# Mutating a minibinder against an Acinetobacter thioredoxin family protein

The target is a thioredoxin family protein from Acinetobacter.

Target sequence: MSEITVLTLDNFSSAIRGEDHLDEQIAIIFFSASWCQPCKNMKLVFQKAVENMSGSKVNFGIVDIAQSPNLAQQYGIKSVPSIAIFKASELVKVIAGETTFSHLMDEFKQVFNEVR

Starting minibinder: NQLELIKEPMERLFAKADLKQKLILAMFMYAHIRGMEGLSEEEKGLVKELEEAIEEEEKEKNGKGIERFKETMKRLAELSNQ

In silico complex, binder last:
């Protein structure tokens, strides 16, 4: 089952590292805030994307910048909504702003395929 | 209106935040508001004051920029409410 974990400073590092020291652990983190109407829309898009990734070994998380503003700043997230993609504990992409489900899935495919 | 949906949680969050956290939150709120469409010229003027308040706080680090930001948000929400 794919679940979206609420992330704070306490569990963020574990979420991006994953279990068993996997070199290819992917974590996809949605940065959101309650005041942000596009974040409400983007949450639905993000949830749909998570459901479409059933069976993958991706860690999905959400950060509420109202509760964890320092965490967002630490990773250079300057606006909400934003989706940050980590691979092997490294930030490899930030998708800033509201976007469509199909654009989001295209971005995920690029990260998964490692096409160069 | 969308601006009241930002101002109300701002007041709640700022009550609990230290100065550094207030500045970070203000930057996120400003980034969101700057991206809004359909703002009047008067509203755009107040959005510029929000930016100036953030710049003041980054430079002075004494809380006065945050107070200016809060007051400007109240004025912006009132104007938007008409």
């Amino acid at each position: 089952m794919s679940e979206i974990t609420v992330l704070t400073l306490d569990n963020f590092s574990s979420a991006i590292r994953g279990e068993d020291h996997l070199d290819e652990q992917i974590a996809i983190i949605f940065f959101s805030a309650s005041w942000c109407q596009p974040c409400k829309n983007m949450k639905l898009v993000f949830q749909k994307a998570v459901e479409n990734m059933s069976g993958s070994k991706v860690n999905f998380g959400i950060v509420d910048i109202a509760q964890s503003p320092n965490l967002a700043q630490q990773y250079g997230i300057k606006s909400v909504p934003s989706i940050a993609i980590f691979k092997a504990s490294e930030l490899v992409k930030v998708i800033a702003g509201e976007t469509t489900f199909s654009h989001l899935m295209d971005e995920f495919k690029q990260v998964f395929n490692e096409v160069r | 209106n969308q601006l009241e949906l930002i101002k109300e949680p701002m007041e709640r969050l700022f009550a609990k935040a230290d100065l550094k956290q207030k500045l970070i939150l203000a930057m996120f709120m400003y980034a969101h508001i700057r991206g809004m469409e359909g703002l009047s010229e008067e509203e755009k003027g107040l959005v510029k004051e929000l930016e100036e308040a953030i710049e003041e706080e980054e430079k002075e680090k004494n809380g006065k920029g945050i107070e200016r930001f809060k007051e400007t948000m109240k004025r912006l929400a009132e104007l938007s409410n008409q």

All structures and binding effects here are computed predictions, so experiments might show something different.

## Step 1

What does p.Phe28Asp, in binder helix 2, do to the starting design?

Prediction: Predicted binding is greatly reduced. Phe28 nestles among target Trp35, Ile65, Ala72, Ile77, Lys78, Ser79 and Val80, whereas the mutant cannot be placed reliably. A short, charged side chain probably suits this largely nonpolar pocket poorly. The starting design remains the parent.

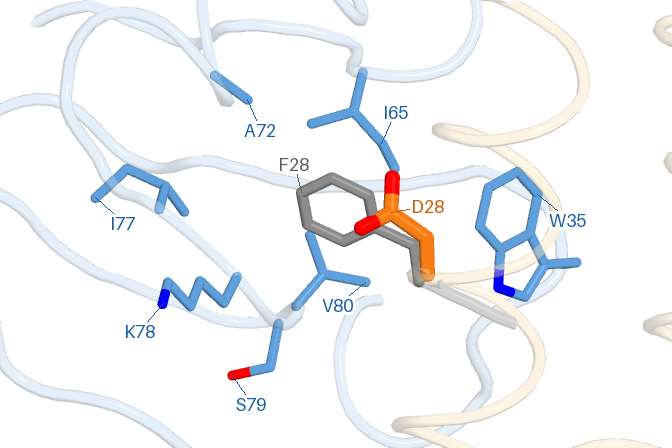
The p.Phe28Asp variant laid onto the parent's pose, with the old side chain gray, the new one orange, and target residues including Trp35, Ile65 and Val80 blue. The close-ups each come from a single predicted structure, whose polar contacts are dashed; the text goes by what most predictions agree on, which may be fewer bonds.

## Step 2

How does p.Phe28Ile + p.His32Gln, both in helix 2, fare?

Prediction: The pair reduces predicted binding. In the parent, Phe28 fills its pocket and His32 lies against target Cys36 and Pro38. The mutant's position is uncertain, and neither mutation can be blamed alone.

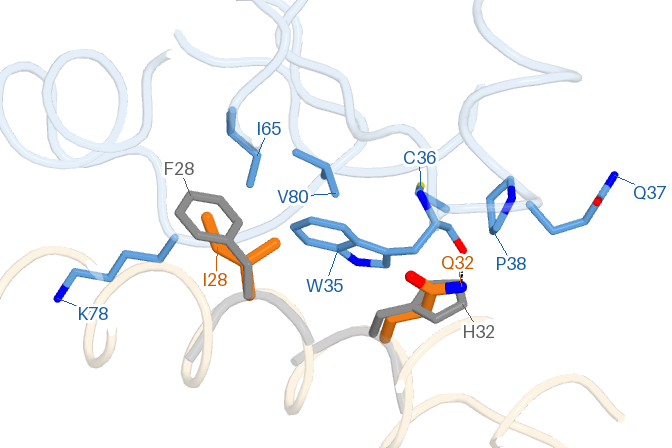
Mutations p.Phe28Ile + p.His32Gln, with target residues including Trp35, Cys36 and Pro38.

## Step 3

What follows from p.Met29Thr in helix 2?

Prediction: Predicted binding is sharply reduced. Met29 rests on target Trp35, and with threonine no dependable complex emerges. The shorter, branched side chain may fail to reach the indole ring, and it also favors helices less.

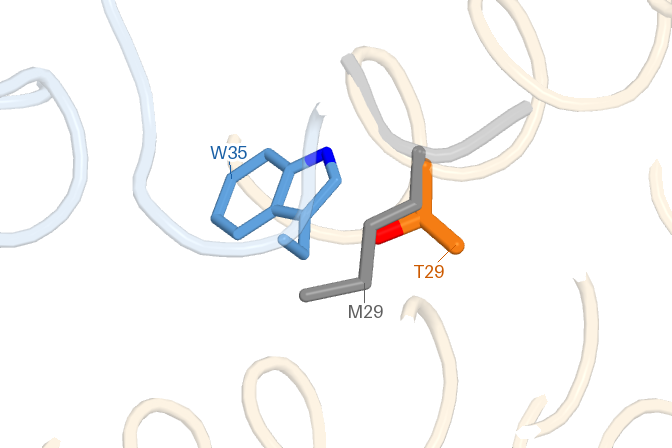
The p.Met29Thr variant laid onto the parent's pose, beside target Trp35.

## Step 4

What is the effect of p.Pro9Glu in helix 1?

Prediction: Predicted binding is greatly improved, and this design becomes the parent. Like proline, Glu9 contacts target Trp35, but it adds a hydrogen bond to target Ser34. Replacing proline also restores a backbone NH group, which may steady the helix.

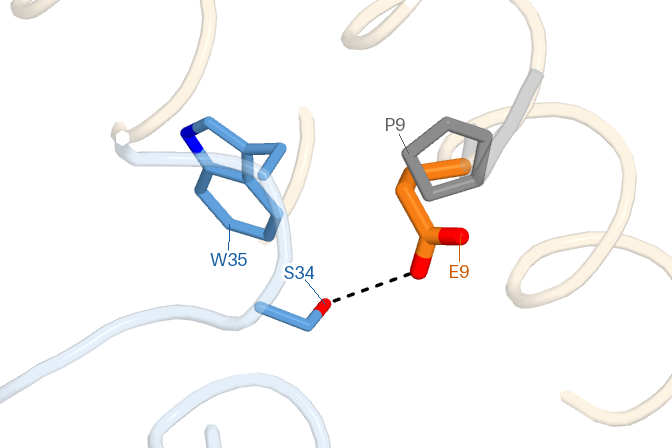
Mutation p.Pro9Glu beside target Ser34 and Trp35.

## Step 5

How does p.Arg12Lys + p.Phe28Ile compare with the new parent?

Prediction: Modelled binding is much reduced. Arg12, in helix 1, has no lasting target contact, while Phe28 is central to the interface. The mutant has no trustworthy placement. Losing the aromatic ring is the likelier cause, although the pairing prevents a firm assignment.

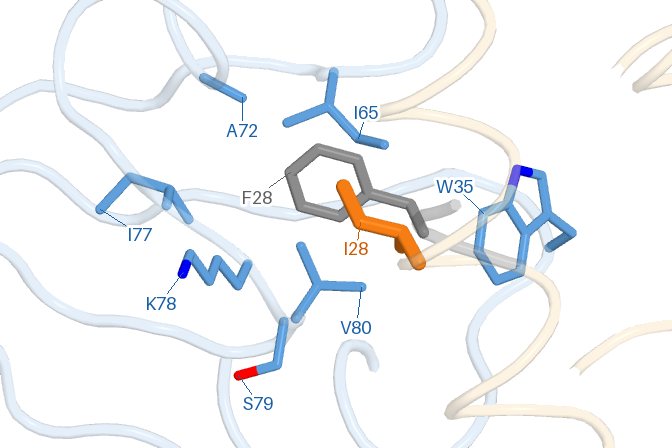
Mutation p.Phe28Ile among target residues including Trp35, Ile65 and Ile77.

## Step 6

What happens with p.His32Asn + p.Ile54Val, in helices 2 and 3?

Prediction: Predicted binding is improved, and both mutations pass into the parent. Binder position 32 trades its packing against target Cys36 and Pro38 for hydrogen bonds to target Trp35 and the Val80 backbone. Asparagine's amide can both donate and accept such bonds. Binder position 54 makes no steady target contact either way, so Asn32 plausibly explains the gain, though it is not tested alone.

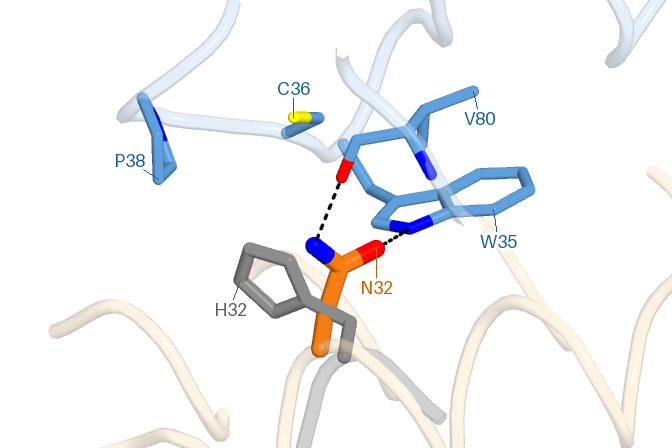
Mutation p.His32Asn with target Trp35, Cys36, Pro38 and Val80.

## Step 7

How does the design respond to p.Phe28Met?

Prediction: Its predicted binding is reduced. Met28 still reaches target Trp35, Ile65, Lys78 and Ser79 but loses Ala72, Ile77 and Val80. Being hydrophobic seems insufficient here, since a slender chain covers less of the pocket than a broad ring.

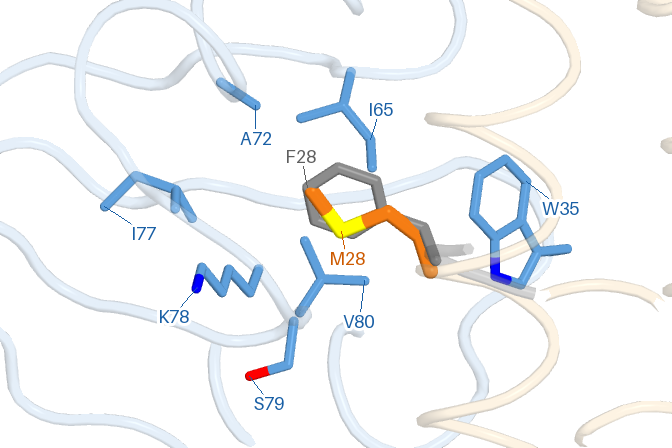
Mutation p.Phe28Met among target residues including Ala72, Ile77 and Val80.

## Step 8

What does p.Ile6Met in helix 1 do?

Prediction: It reduces predicted binding. Both side chains lean on target Trp35, so the contacts do not explain the difference. Flexible methionine may cost more to hold in place.

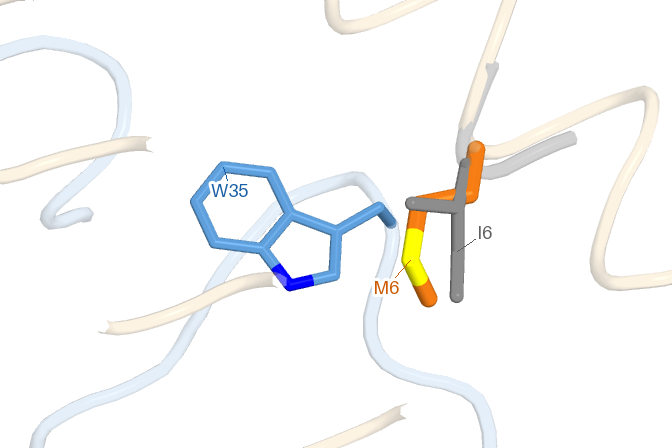
Mutation p.Ile6Met beside target Trp35.

## Step 9

What comes of p.Leu25Met in helix 2?

Prediction: Computed binding is greatly reduced. The parent's Leu25 bridges target Trp35 and Pro69, while the mutant finds no convincing position. Both side chains are nonpolar, which suggests that leucine's branched shape matters.

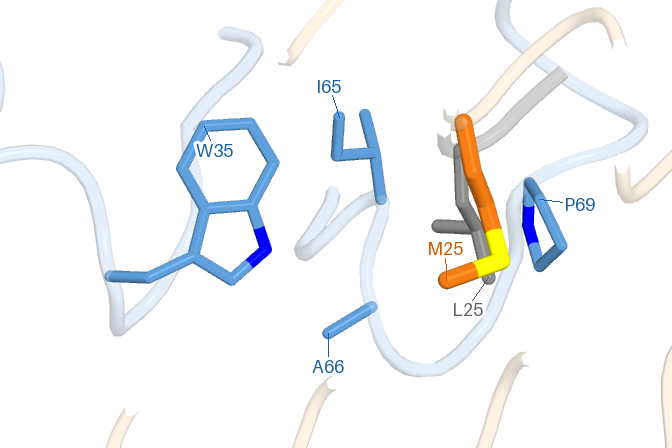
Mutation p.Leu25Met with target Trp35, Ile65, Ala66 and Pro69.

## Step 10

How does p.Leu5Phe + p.Thr72Ala, in binder helices 1 and 4, fare?

Prediction: Predicted binding is essentially unchanged, and the parent is kept. Phe5 touches target Trp35 as Leu5 does, and binder position 72 has no steady target contact before or after. The larger ring finds no new partner.

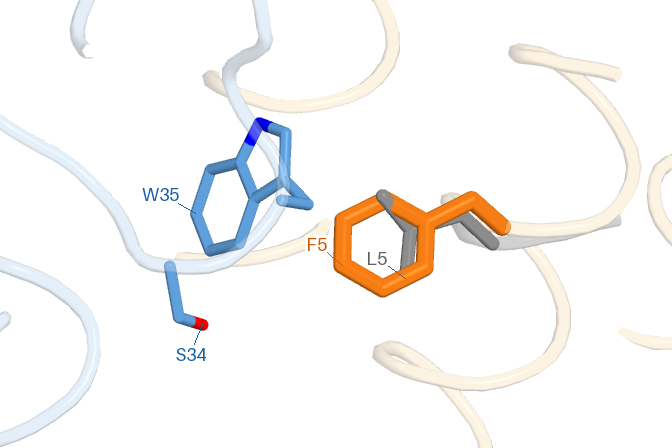
Mutation p.Leu5Phe near target Ser34 and Trp35.

## Step 11

What is the effect of p.Asn32Lys?

Prediction: The mutation strongly reduces predicted binding. Asn32 hydrogen-bonds to target Trp35 and the Val80 backbone, but the lysine variant has no well-defined bound arrangement. Lysine is longer, charged and unable to accept a hydrogen bond through its side chain, so it probably cannot replace the amide.

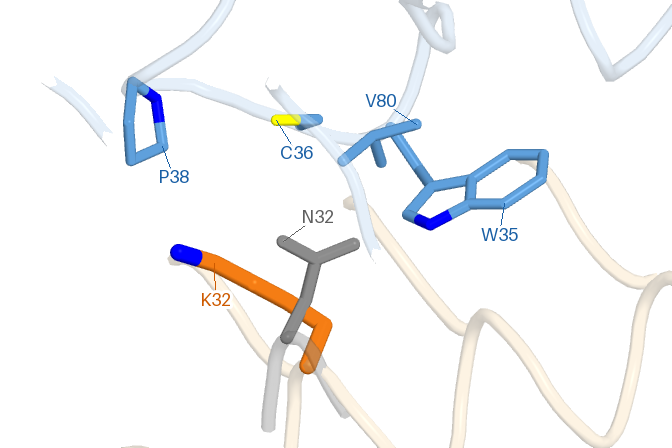
Mutation p.Asn32Lys with target Trp35, Cys36, Pro38 and Val80.

## Step 12

What follows from p.Glu9Asp + p.Met29Ile?

Prediction: Together they leave predicted binding greatly reduced. In the parent both residues contact target Trp35, and Glu9 bonds to target Ser34. The mutant's placement is unreliable. Aspartate may be too short for that bond, and isoleucine may fit the ring poorly, but their effects cannot be separated.

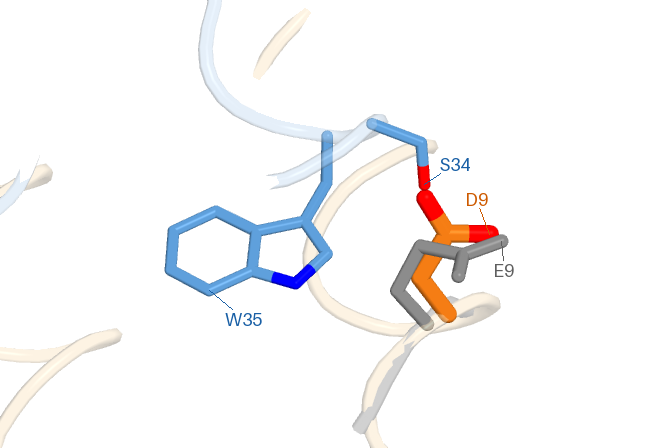
Mutation p.Glu9Asp near target Ser34 and Trp35.

## Step 13

How does p.Leu25Lys compare with the parent?

Prediction: Predicted binding is severely reduced. Leu25 covers nonpolar surface on target Trp35 and Pro69, and with lysine no credible complex is found. Burying a charge there is likely costly, and lysine, like methionine, lacks leucine's branch.

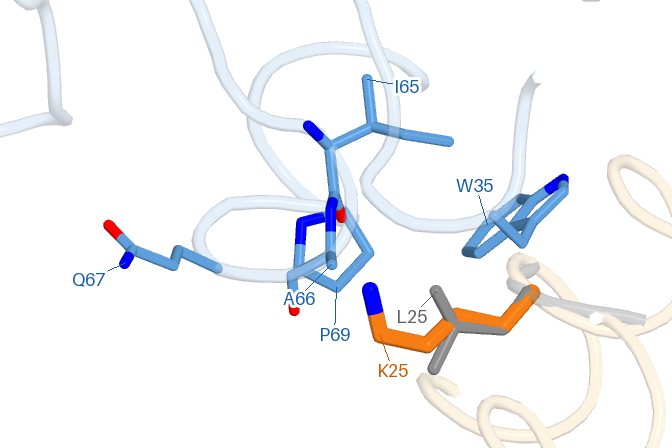
The p.Leu25Lys variant laid onto the parent's pose, with target residues including Trp35 and Pro69.

## Step 14

What happens with p.Ala31Pro + p.Asn32Asp in helix 2?

Prediction: There is a large reduction in predicted binding. Ala31 grazes target Lys78 and Ser79, and Asn32 supplies hydrogen bonds, but neither replacement keeps a steady target contact. Binder Ile6 also leaves target Trp35. Proline may distort the helix, and aspartate lacks the amide's donor group, so either could contribute.

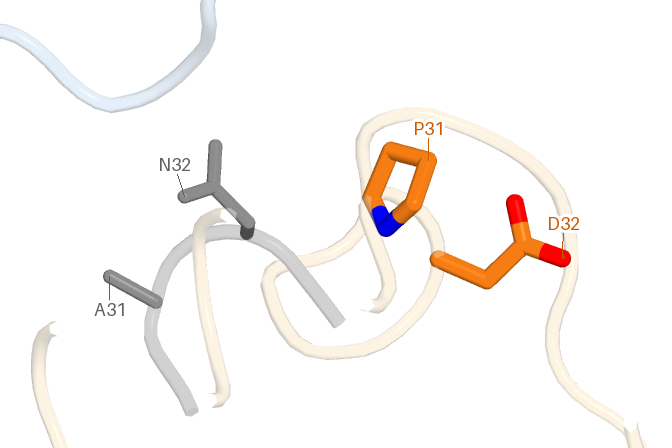
Mutations p.Ala31Pro + p.Asn32Asp, with the parent laid onto the new pose and no target residue close enough to draw.

## Step 15

What does p.Lys20Ser + p.Met29Leu, both in helix 2, do?

Prediction: Modelled binding is greatly reduced. Lys20 brushes target Asn70 and Gln73, and Ser20 only Asn70. Leu29 still meets target Trp35, yet binder Ile6 and Leu25 lose their packing against that ring, and Asn32 loses its hydrogen bond to it. A new shape at position 29 may disturb the whole cluster, though Ser20 could share responsibility.

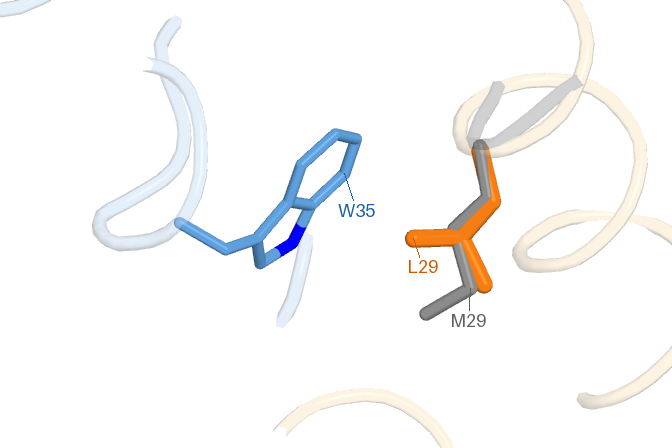
Mutation p.Met29Leu beside target Trp35.

## Step 16

How does the design respond to p.Ala31Met?

Prediction: Its predicted binding is heavily reduced. Ala31 only skims target Lys78 and Ser79, and the mutant cannot be positioned with confidence. There may be too little room beside this target loop for a long side chain.

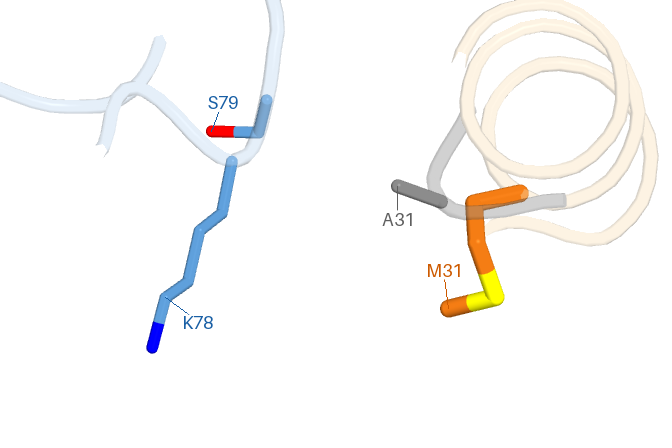
Mutation p.Ala31Met near target Lys78 and Ser79.

## Step 17

What comes of p.Ile24Asp in helix 2?

Prediction: This greatly reduces predicted binding. Ile24 lies across target Pro69, Asn70 and Gln73. Asp24 keeps Pro69 and Gln73 but loses Asn70, and binder Gln21 no longer rests on Pro69. A small carboxylate probably covers this target helix less well than a nonpolar side chain.

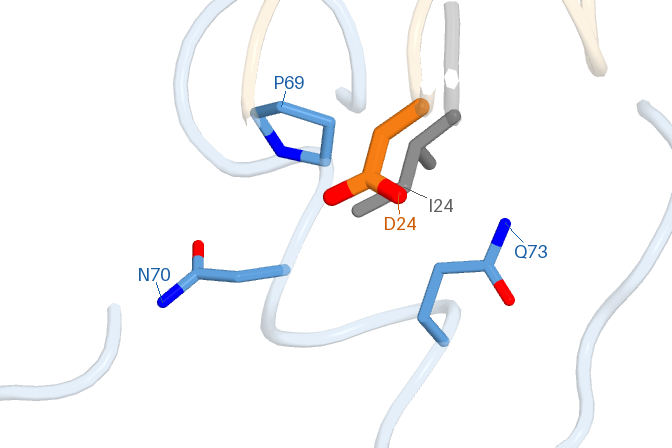
Mutation p.Ile24Asp with target Pro69, Asn70 and Gln73.

## The best design and what the target wants

The best design comes from step 6 and carries p.Pro9Glu + p.His32Asn + p.Ile54Val. Its predicted binding is greatly improved over the start, and its interface is modelled with confidence.

Final sequence: NQLELIKEEMERLFAKADLKQKLILAMFMYANIRGMEGLSEEEKGLVKELEEAVEEEEKEKNGKGIERFKETMKRLAELSNQ

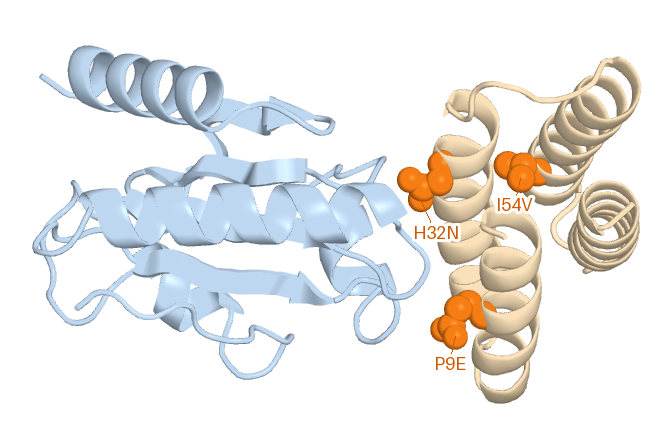
The final complex, with the target pale blue, the binder pale orange and the side chains that differ from the start as orange spheres.

The predictions favor a binder that surrounds target Trp35 with well-fitted nonpolar side chains, here Leu5, Ile6, Leu13, Leu25, Phe28 and Met29. Shape appears to matter as much as hydrophobicity. Among the residues tried, the preferred ones are phenylalanine at 28, leucine at 25, methionine at 29 and isoleucine at 6, while position 5 seems to tolerate a ring. Nearby, nonpolar Ile24 and hydrogen-bonding Gln21 hold the target helix at Pro69 and Asn70.

Polar side chains are favored where they have partners, with Glu9 reaching target Ser34 and Asn32 bonding to target Trp35 and the Val80 backbone. The predictions argue against charge at binder positions 24, 25, 28 and 32, bulk at 31, and proline within the contacting helices.